# Tuning a minibinder against a DUF2087 protein

The target is a DUF2087 domain-containing protein from Actinomycetes, possibly one domain of it: MFRPDLQDALRDRDAVLRSFLAADGTLTSIPTRIRKRLVVLDLLAQEFEPGEKYDETEVNNRLRAYHPDVAALRRYLVEEGFLERAEGRYWRSGGTVLD

The starting binder is a 94-residue minibinder: MSVRERVEQAIRIVRRIARVIERGDGVLVEVSVANLKRVLERLREDPEVRERVERAERLLVRAEKAMEGNREEAIRLLEEIADELEEAKRELER

Structure prediction before any mutation:
Amino acid sequence: MFRPDLQDALRDRDAVLRSFLAADGTLTSIPTRIRKRLVVLDLLAQEFEPGEKYDETEVNNRLRAYHPDVAALRRYLVEEGFLERAEGRYWRSGGTVLD
Amino acid sequence: MSVRERVEQAIRIVRRIARVIERGDGVLVEVSVANLKRVLERLREDPEVRERVERAERLLVRAEKAMEGNREEAIRLLEEIADELEEAKRELER
Repeated sequence: MFRPDLQDALRDRDAVLRSFLAADGTLTSIPTRIRKRLVVLDLLAQEFEPGEKYDETEVNNRLRAYHPDVAALRRYLVEEGFLERAEGRYWRSGGTVLD
Repeated sequence: MSVRERVEQAIRIVRRIARVIERGDGVLVEVSVANLKRVLERLREDPEVRERVERAERLLVRAEKAMEGNREEAIRLLEEIADELEEAKRELER
């Protein structure tokens, strides 16, 4: 999925992450503004390797490290095109990729 | 999540930190190190892996210090942490 405004949002990535992450690396809140939320979702997407598939339990376990509302995080990741899902499986479909 | 799965998670995070250091992404290093610390803290509660986890935590303190000025040493220490955690995983399967 294409996210033309992700590159623009990432210009403020460091400031947004410092604003929404606690010292222990957890999210203090899920951003309500889409531009900031995309930055946070891109961070969360790094928990999932392109080319691999995950069941919902594995997705929840990785997301739970950041915030207790894993269902909301999972929904946003799919809605904004960082993950796709089909038949109980999830996989990376967007976001930045580490080389 | 099982103890083995937590060990595997910790290994993934350690390897990611090494890659992120090479990219020079300080914020992502900070976030990943914080995440690793939380995973190690939970693992320390399990007596089967506690000794190795405590060693990994001591190495992480040294790695964090090295990150301030010696990238090669930081990466070497992270590799040593990964080795400790891989051994912990093997010991869980005995």

The site mixes charged and nonpolar surface. Binder helix 1 faces target E47, E49 and R62 and reaches target L98. Binder helix 2 lies across target L17 and L21, with the charged target residues R13, D14 and R18 near one end and a target loop carrying D24 near the other.

All structures and binding changes here are computed predictions, not experimental observations. Each round mutates the parent sequence, meaning the best design so far, and compares the variant with it. Residues belong to the binder unless marked as the target's.

## Round 1: R12Q and V27N

R12 on helix 1 rests against the similarly charged target R62, while V27 on helix 2 touches target D14 and L17. In silico, R12Q with V27N should sharply lower affinity, so the parent sequence stays.

No reliable binding arrangement emerges. Placing polar asparagine against a leucine is a plausible cause, but the two mutations cannot be separated.

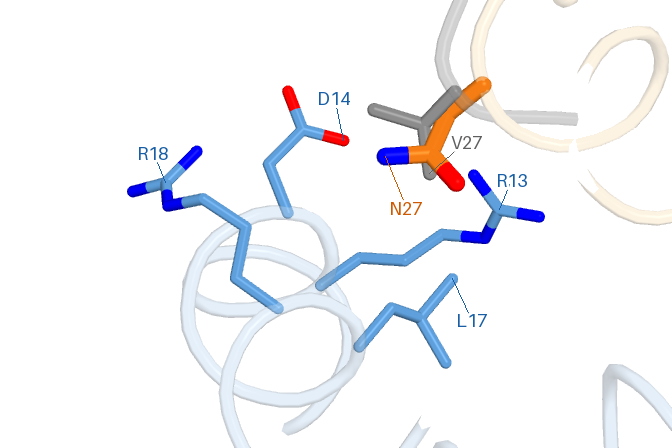
V27N beside target R13, D14, L17 and R18, with the old side chain gray, the new one orange and target residues blue. In every panel, a dashed line is a polar contact in that particular model; the text goes by what most predictions agree on, which may be fewer bonds.

## Round 2: M1E

M1E puts a negative charge on the first residue, which lies against target N61. Neither the parent sequence nor the variant is predicted to be the better binder, and the mutation is dropped.

E1 still touches target N61, and L28 picks up target R13. This terminal contact probably depends little on side-chain chemistry.

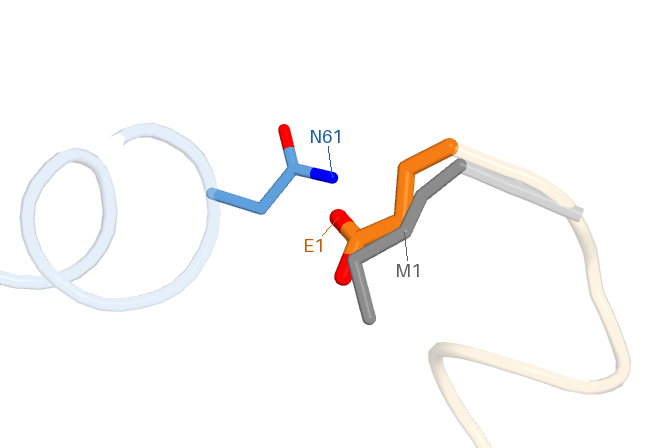
M1E beside target N61.

## Round 3: R12E and V27I

R12E reverses the charge facing target R62, and V27I adds a carbon to the side chain on target D14 and L17. The modelled interaction gains strength, and this variant becomes the parent sequence.

E12 forms a salt bridge with target R62 and touches target E49, while I27 extends its contacts to target R18. V31 gains target Y66, and A34 eases away from target D24. Turning repulsion into attraction and filling more nonpolar space could both help, though neither is tested alone.

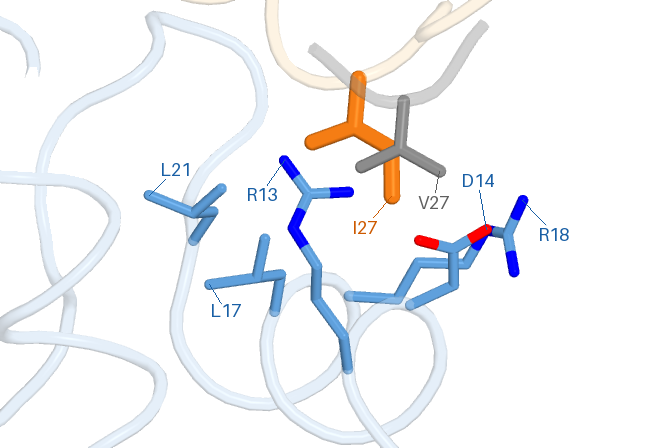
V27I beside target R13, D14, L17, R18 and L21.

## Round 4: A34V and N35R

On helix 2, A34 only grazes target D24, and N35 hydrogen-bonds to target E47. By calculation, A34V with N35R should leave affinity about the same, so neither is kept.

V34 now meets target D24, and R35 makes a salt bridge with target E47 while touching target A65. V31 loses target Y66, which may offset these additions.

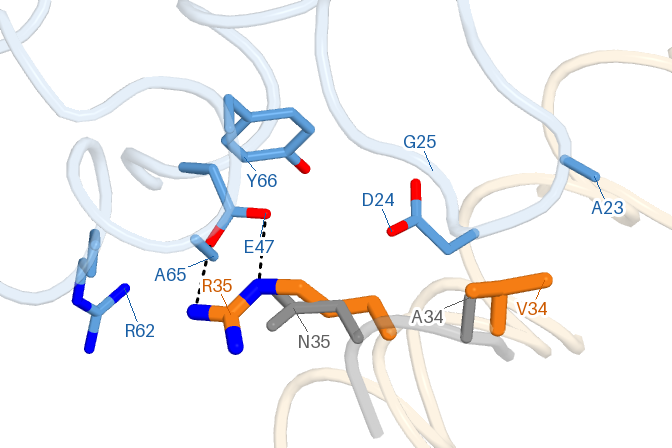
A34V and N35R near target D24, E47, A65 and Y66.

## Round 5: E5D

E5D shortens an acidic side chain on helix 1 that sits near another acid, target E58. The prediction favors neither sequence, and the parent is retained.

D5 makes no lasting contact with the target. It keeps the negative charge, however, so longer-range repulsion may persist.

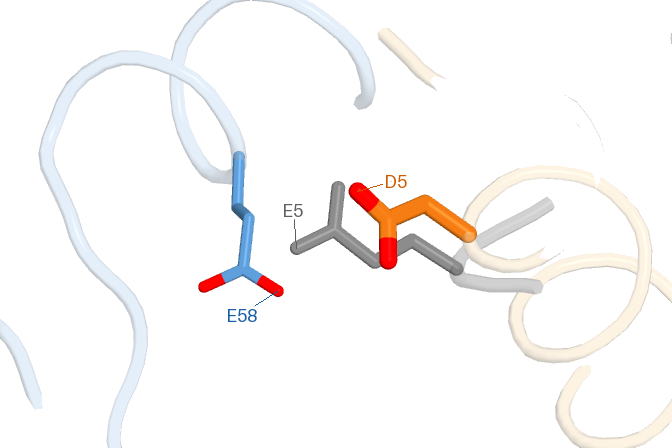
E5D beside target E58.

## Round 6: N35I

N35I replaces the amide that hydrogen-bonds to target E47 with a nonpolar branch. The computed interaction keeps roughly the strength of the parent sequence, which stays in place.

I35 settles against target Y66 as V31 loses it, and A34 regains target D24. The variant seems to trade contacts of similar worth.

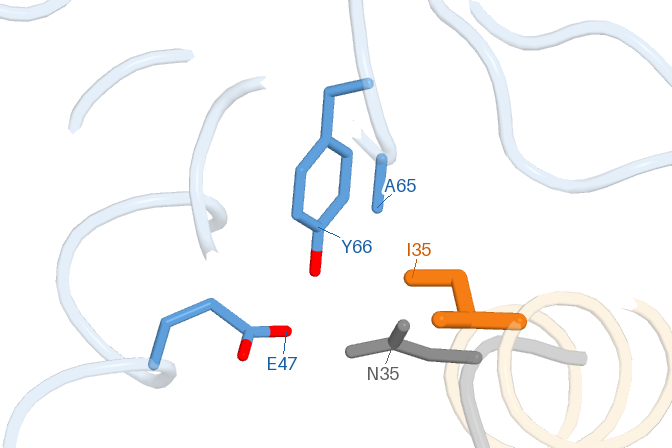
N35I beside target E47, A65 and Y66.

## Round 7: L28Q and V31L

On helix 2, L28 contacts target Q46 and V31 contacts target Y66. In silico, L28Q with V31L should greatly reduce affinity, and both are discarded.

Q28 touches target L43, L31 reaches target L21, G25 and L43, and I27 loses target D14. The larger residue at 31 may shift the helix, although losing nonpolar surface at 28 could also matter.

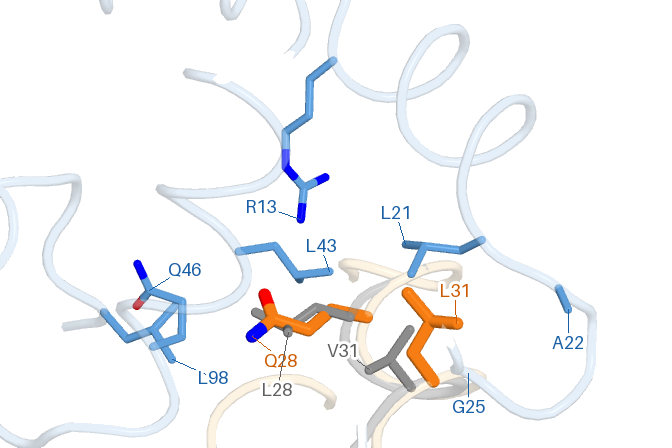
L28Q and V31L near target L21, G25, L43 and Q46.

## Round 8: V31M

V31M puts a long, flexible side chain where valine meets target Y66. Of the two sequences, the parent is predicted to bind far better, and it is kept.

M31 touches target L21, G25, L43 and Y66, while M1 loses target N61. More contacts need not mean a better fit: this spot probably suits compact valine and is crowded by methionine.

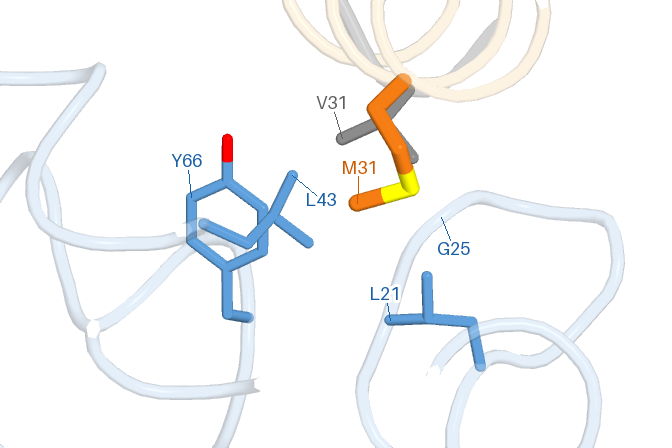
V31M beside target L21, G25, L43 and Y66.

## Round 9: V20I and I27K

V20I enlarges a helix 1 residue that skims target L98, and I27K adds a charge where isoleucine covers target D14, L17 and R18. The modelled interaction loses much of its strength, so the parent sequence stands.

The variant cannot be placed on the target with confidence. Lysine may be poorly suited beside target L17 and R18, though V20I could share the blame.

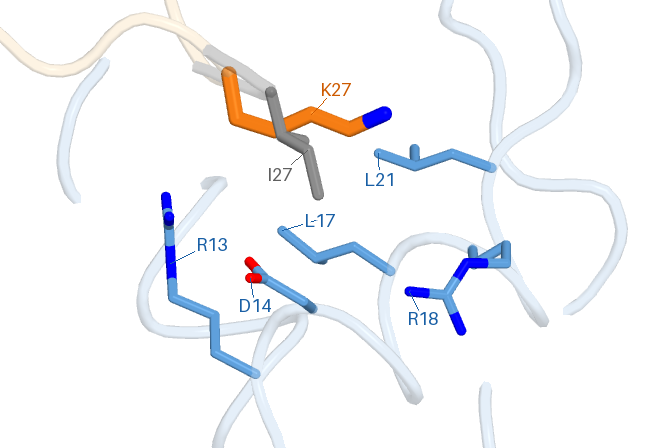
I27K beside target R13, D14, L17, R18 and L21.

## Round 10: R16K

R16 on helix 1 forms a salt bridge with target E47, lies against target Q46 and hydrogen-bonds to that residue's backbone. R16K is expected to lower affinity and is not adopted.

K16 keeps the salt bridge but loses both interactions with target Q46. Charge alone appears insufficient here, since arginine's broad guanidinium group can engage several partners at once.

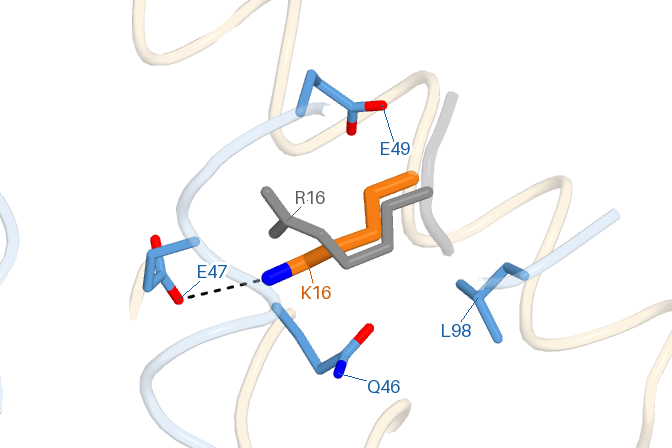
R16K beside target Q46, E47, E49 and L98.

## Round 11: R19D and I27Y

R19D reverses a helix 1 charge paired with target E49, and I27Y introduces an aromatic ring where isoleucine meets target D14, L17 and R18. The parent sequence is by far the better predicted binder and carries on.

No dependable model of the complex results. Repulsion from target E49 and crowding at 27 are both possible causes.

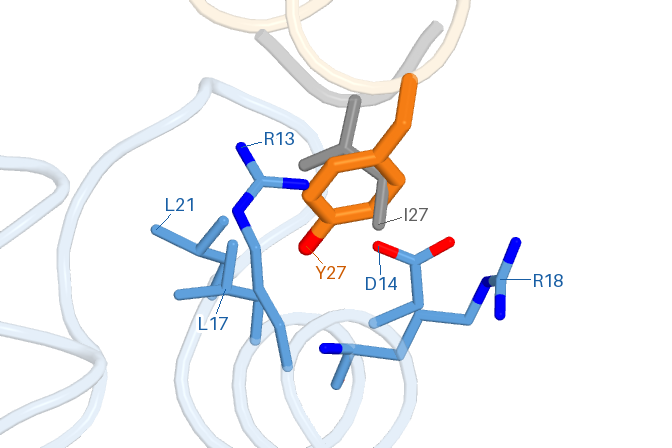
I27Y, with the variant laid onto the parent's pose, beside target R13, D14, L17, R18 and L21.

## Round 12: R23K and R38Y

R23 on helix 1 leans on target L98, and R38 on helix 2 hydrogen-bonds to the backbone of target D24. With R23K and R38Y, the computed interaction loses strength, so both arginines stay.

K23 only brushes target D99, and Y38 rests on target A65 without the backbone bond. Either lost interaction could account for the decline.

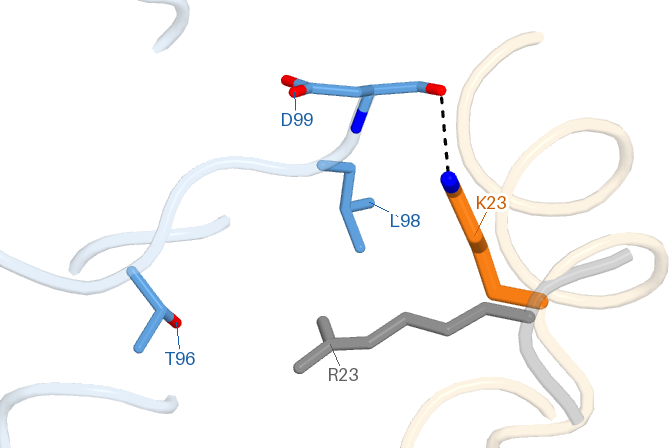
R23K beside target T96, L98 and D99.

## Round 13: N35I and R38V

N35I and R38V remove the side chains that hydrogen-bond to target E47 and the target D24 backbone, respectively. In silico, the pair should lower affinity substantially, and the parent sequence is unchanged.

I35 contacts target Y66 and R16 gains target L98, but V38 finds no stable partner. Because N35I alone makes little difference in round 6, R38V is the likely cause. Valine is short and lacks a side-chain donor for the backbone bond.

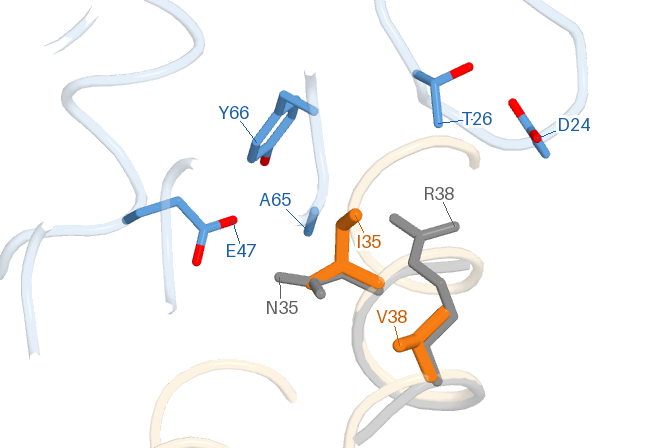
N35I and R38V near target D24, T26, E47, A65 and Y66.

## Round 14: E12A and D25E

E12A removes the acid paired with target R62, while D25E lengthens the loop acid paired with target R13. The prediction strongly favors the parent sequence, so both are set aside.

The variant's position on the target is uncertain. Alanine cannot form the salt bridge, and the longer acid may disturb the turn between the helices, but their shares are unknown.

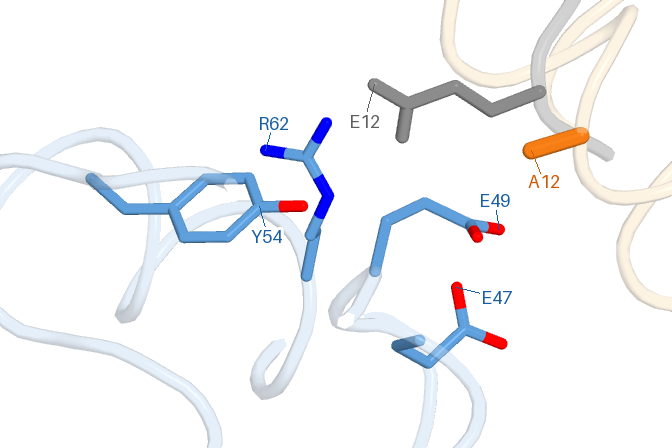
E12A beside target E47, E49, Y54 and R62.

## Round 15: E5Q

E5Q swaps the acid near target E58 for a neutral amide of similar size. The modelled interaction gains strength, and E5Q joins the parent sequence.

Q5 makes only glancing contact with target E58, and R16 gains target L98. Since aspartate brings no benefit here in round 5, removing the negative charge is the likely explanation.

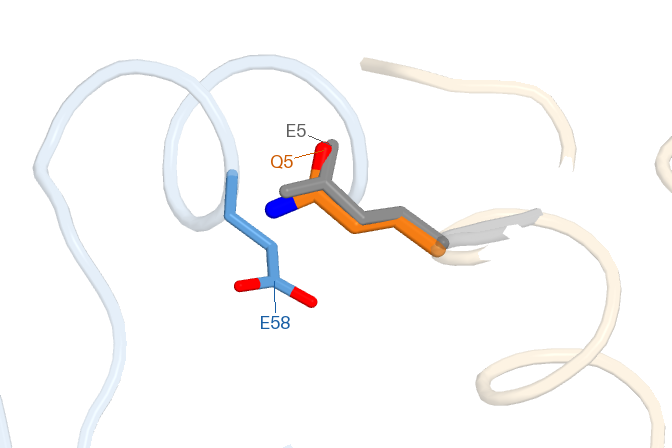
E5Q beside target E58.

## Round 16: Q9Y and G26A

Q9 on helix 1 lies against target R62, while G26 on helix 2 has no regular target partner. By calculation, Q9Y with G26A should raise affinity, and both are carried forward.

Y9 keeps the contact with target R62 and adds a hydrogen bond to target E47, while A26 still has no partner. M1 loses contact with target E58, and R16 no longer lies against target Q46 or L98, though its backbone bond persists. Tyrosine may usefully link two target residues, and alanine may steady the helix. Either could supply the gain.

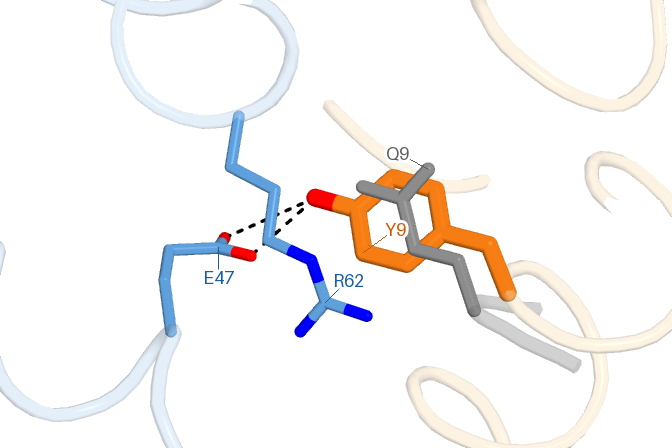
Q9Y beside target E47 and R62.

## Round 17: D25K and V31M

D25K reverses the charge paired with target R13, and V31M lengthens the residue touching target L21 and Y66. Of the two sequences, the parent is the much better binder in the model and is retained.

The binder docks differently. K25 touches target D24 and T26, with a backbone-to-backbone hydrogen bond to the former, and M31 moves to target E47, R62 and A65. V31M is already unfavorable alone in round 8, and breaking the salt bridge may help dislodge the binder.

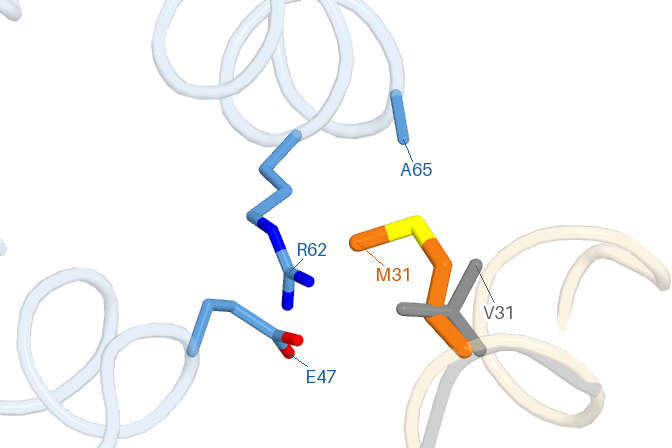
V31M, with the parent laid onto the new pose, beside target E47, R62 and A65.

## Round 18: R16M and I27F

R16M removes the charged group that engages target E47 and the target Q46 backbone. I27F enlarges the residue on target D14, L17 and R18. The computed interaction weakens greatly, and neither mutation is kept.

M16 touches target Q46 and L98 but makes neither polar bond. F27 adds target L21, R38 gains target T26, and V31 loses target Y66. In light of round 10, losing arginine probably matters, and the ring may also nudge helix 2.

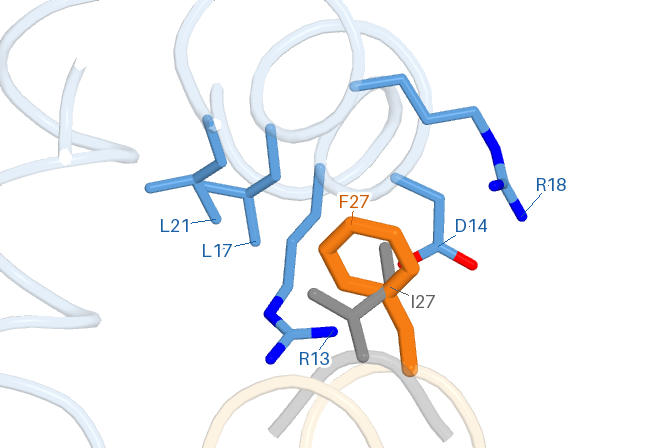
I27F beside target R13, D14, L17, R18 and L21.

## The resulting design

The best design comes from round 16. It carries E5Q, Q9Y, R12E, G26A and V27I, and is predicted to bind far better than the start, with a confidently modelled interface.

Its sequence is: MSVRQRVEYAIEIVRRIARVIERGDAILVEVSVANLKRVLERLREDPEVRERVERAERLLVRAEKAMEGNREEAIRLLEEIADELEEAKRELER

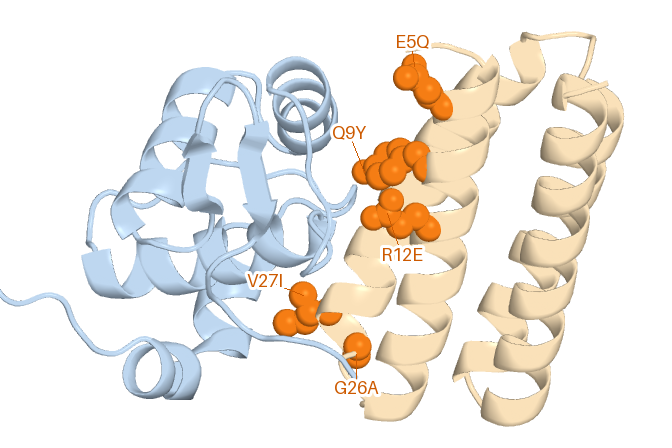
The final complex, with the target pale blue, the binder pale orange and side chains that differ from the start as orange spheres.

## What this target wants from a binder

On helix 1, the predictions favor matching the target's charges: neutral glutamine at 5 near target E58, an acid at 12 facing target R62, and arginine at 16 to engage both target E47 and the target Q46 backbone. The favored design also has Y9 spanning target E47 and R62, R19 paired with target E49, R23 on target L98, and loop residue D25 paired with target R13. Evidence for positions 9, 12, 19, 23 and 25 comes only from paired mutations.

On helix 2, the predictions favor compact, branched nonpolar residues, with isoleucine at 27 over target L17 and valine at 31 against target L21 and Y66. They also favor arginine at 38, which reaches the target D24 backbone. E30 pairs with target R18 but is untested, while positions 34 and 35 appear tolerant.

The models argue against methionine at 31 and against replacing the arginines at 16 and 38. Less directly, they disfavor leucine at 31, polar, charged or aromatic residues at 27, and charge reversals at 19 and 25. Extra contacts alone are a poor guide, since several variants touch more of the target yet are predicted to bind much more weakly.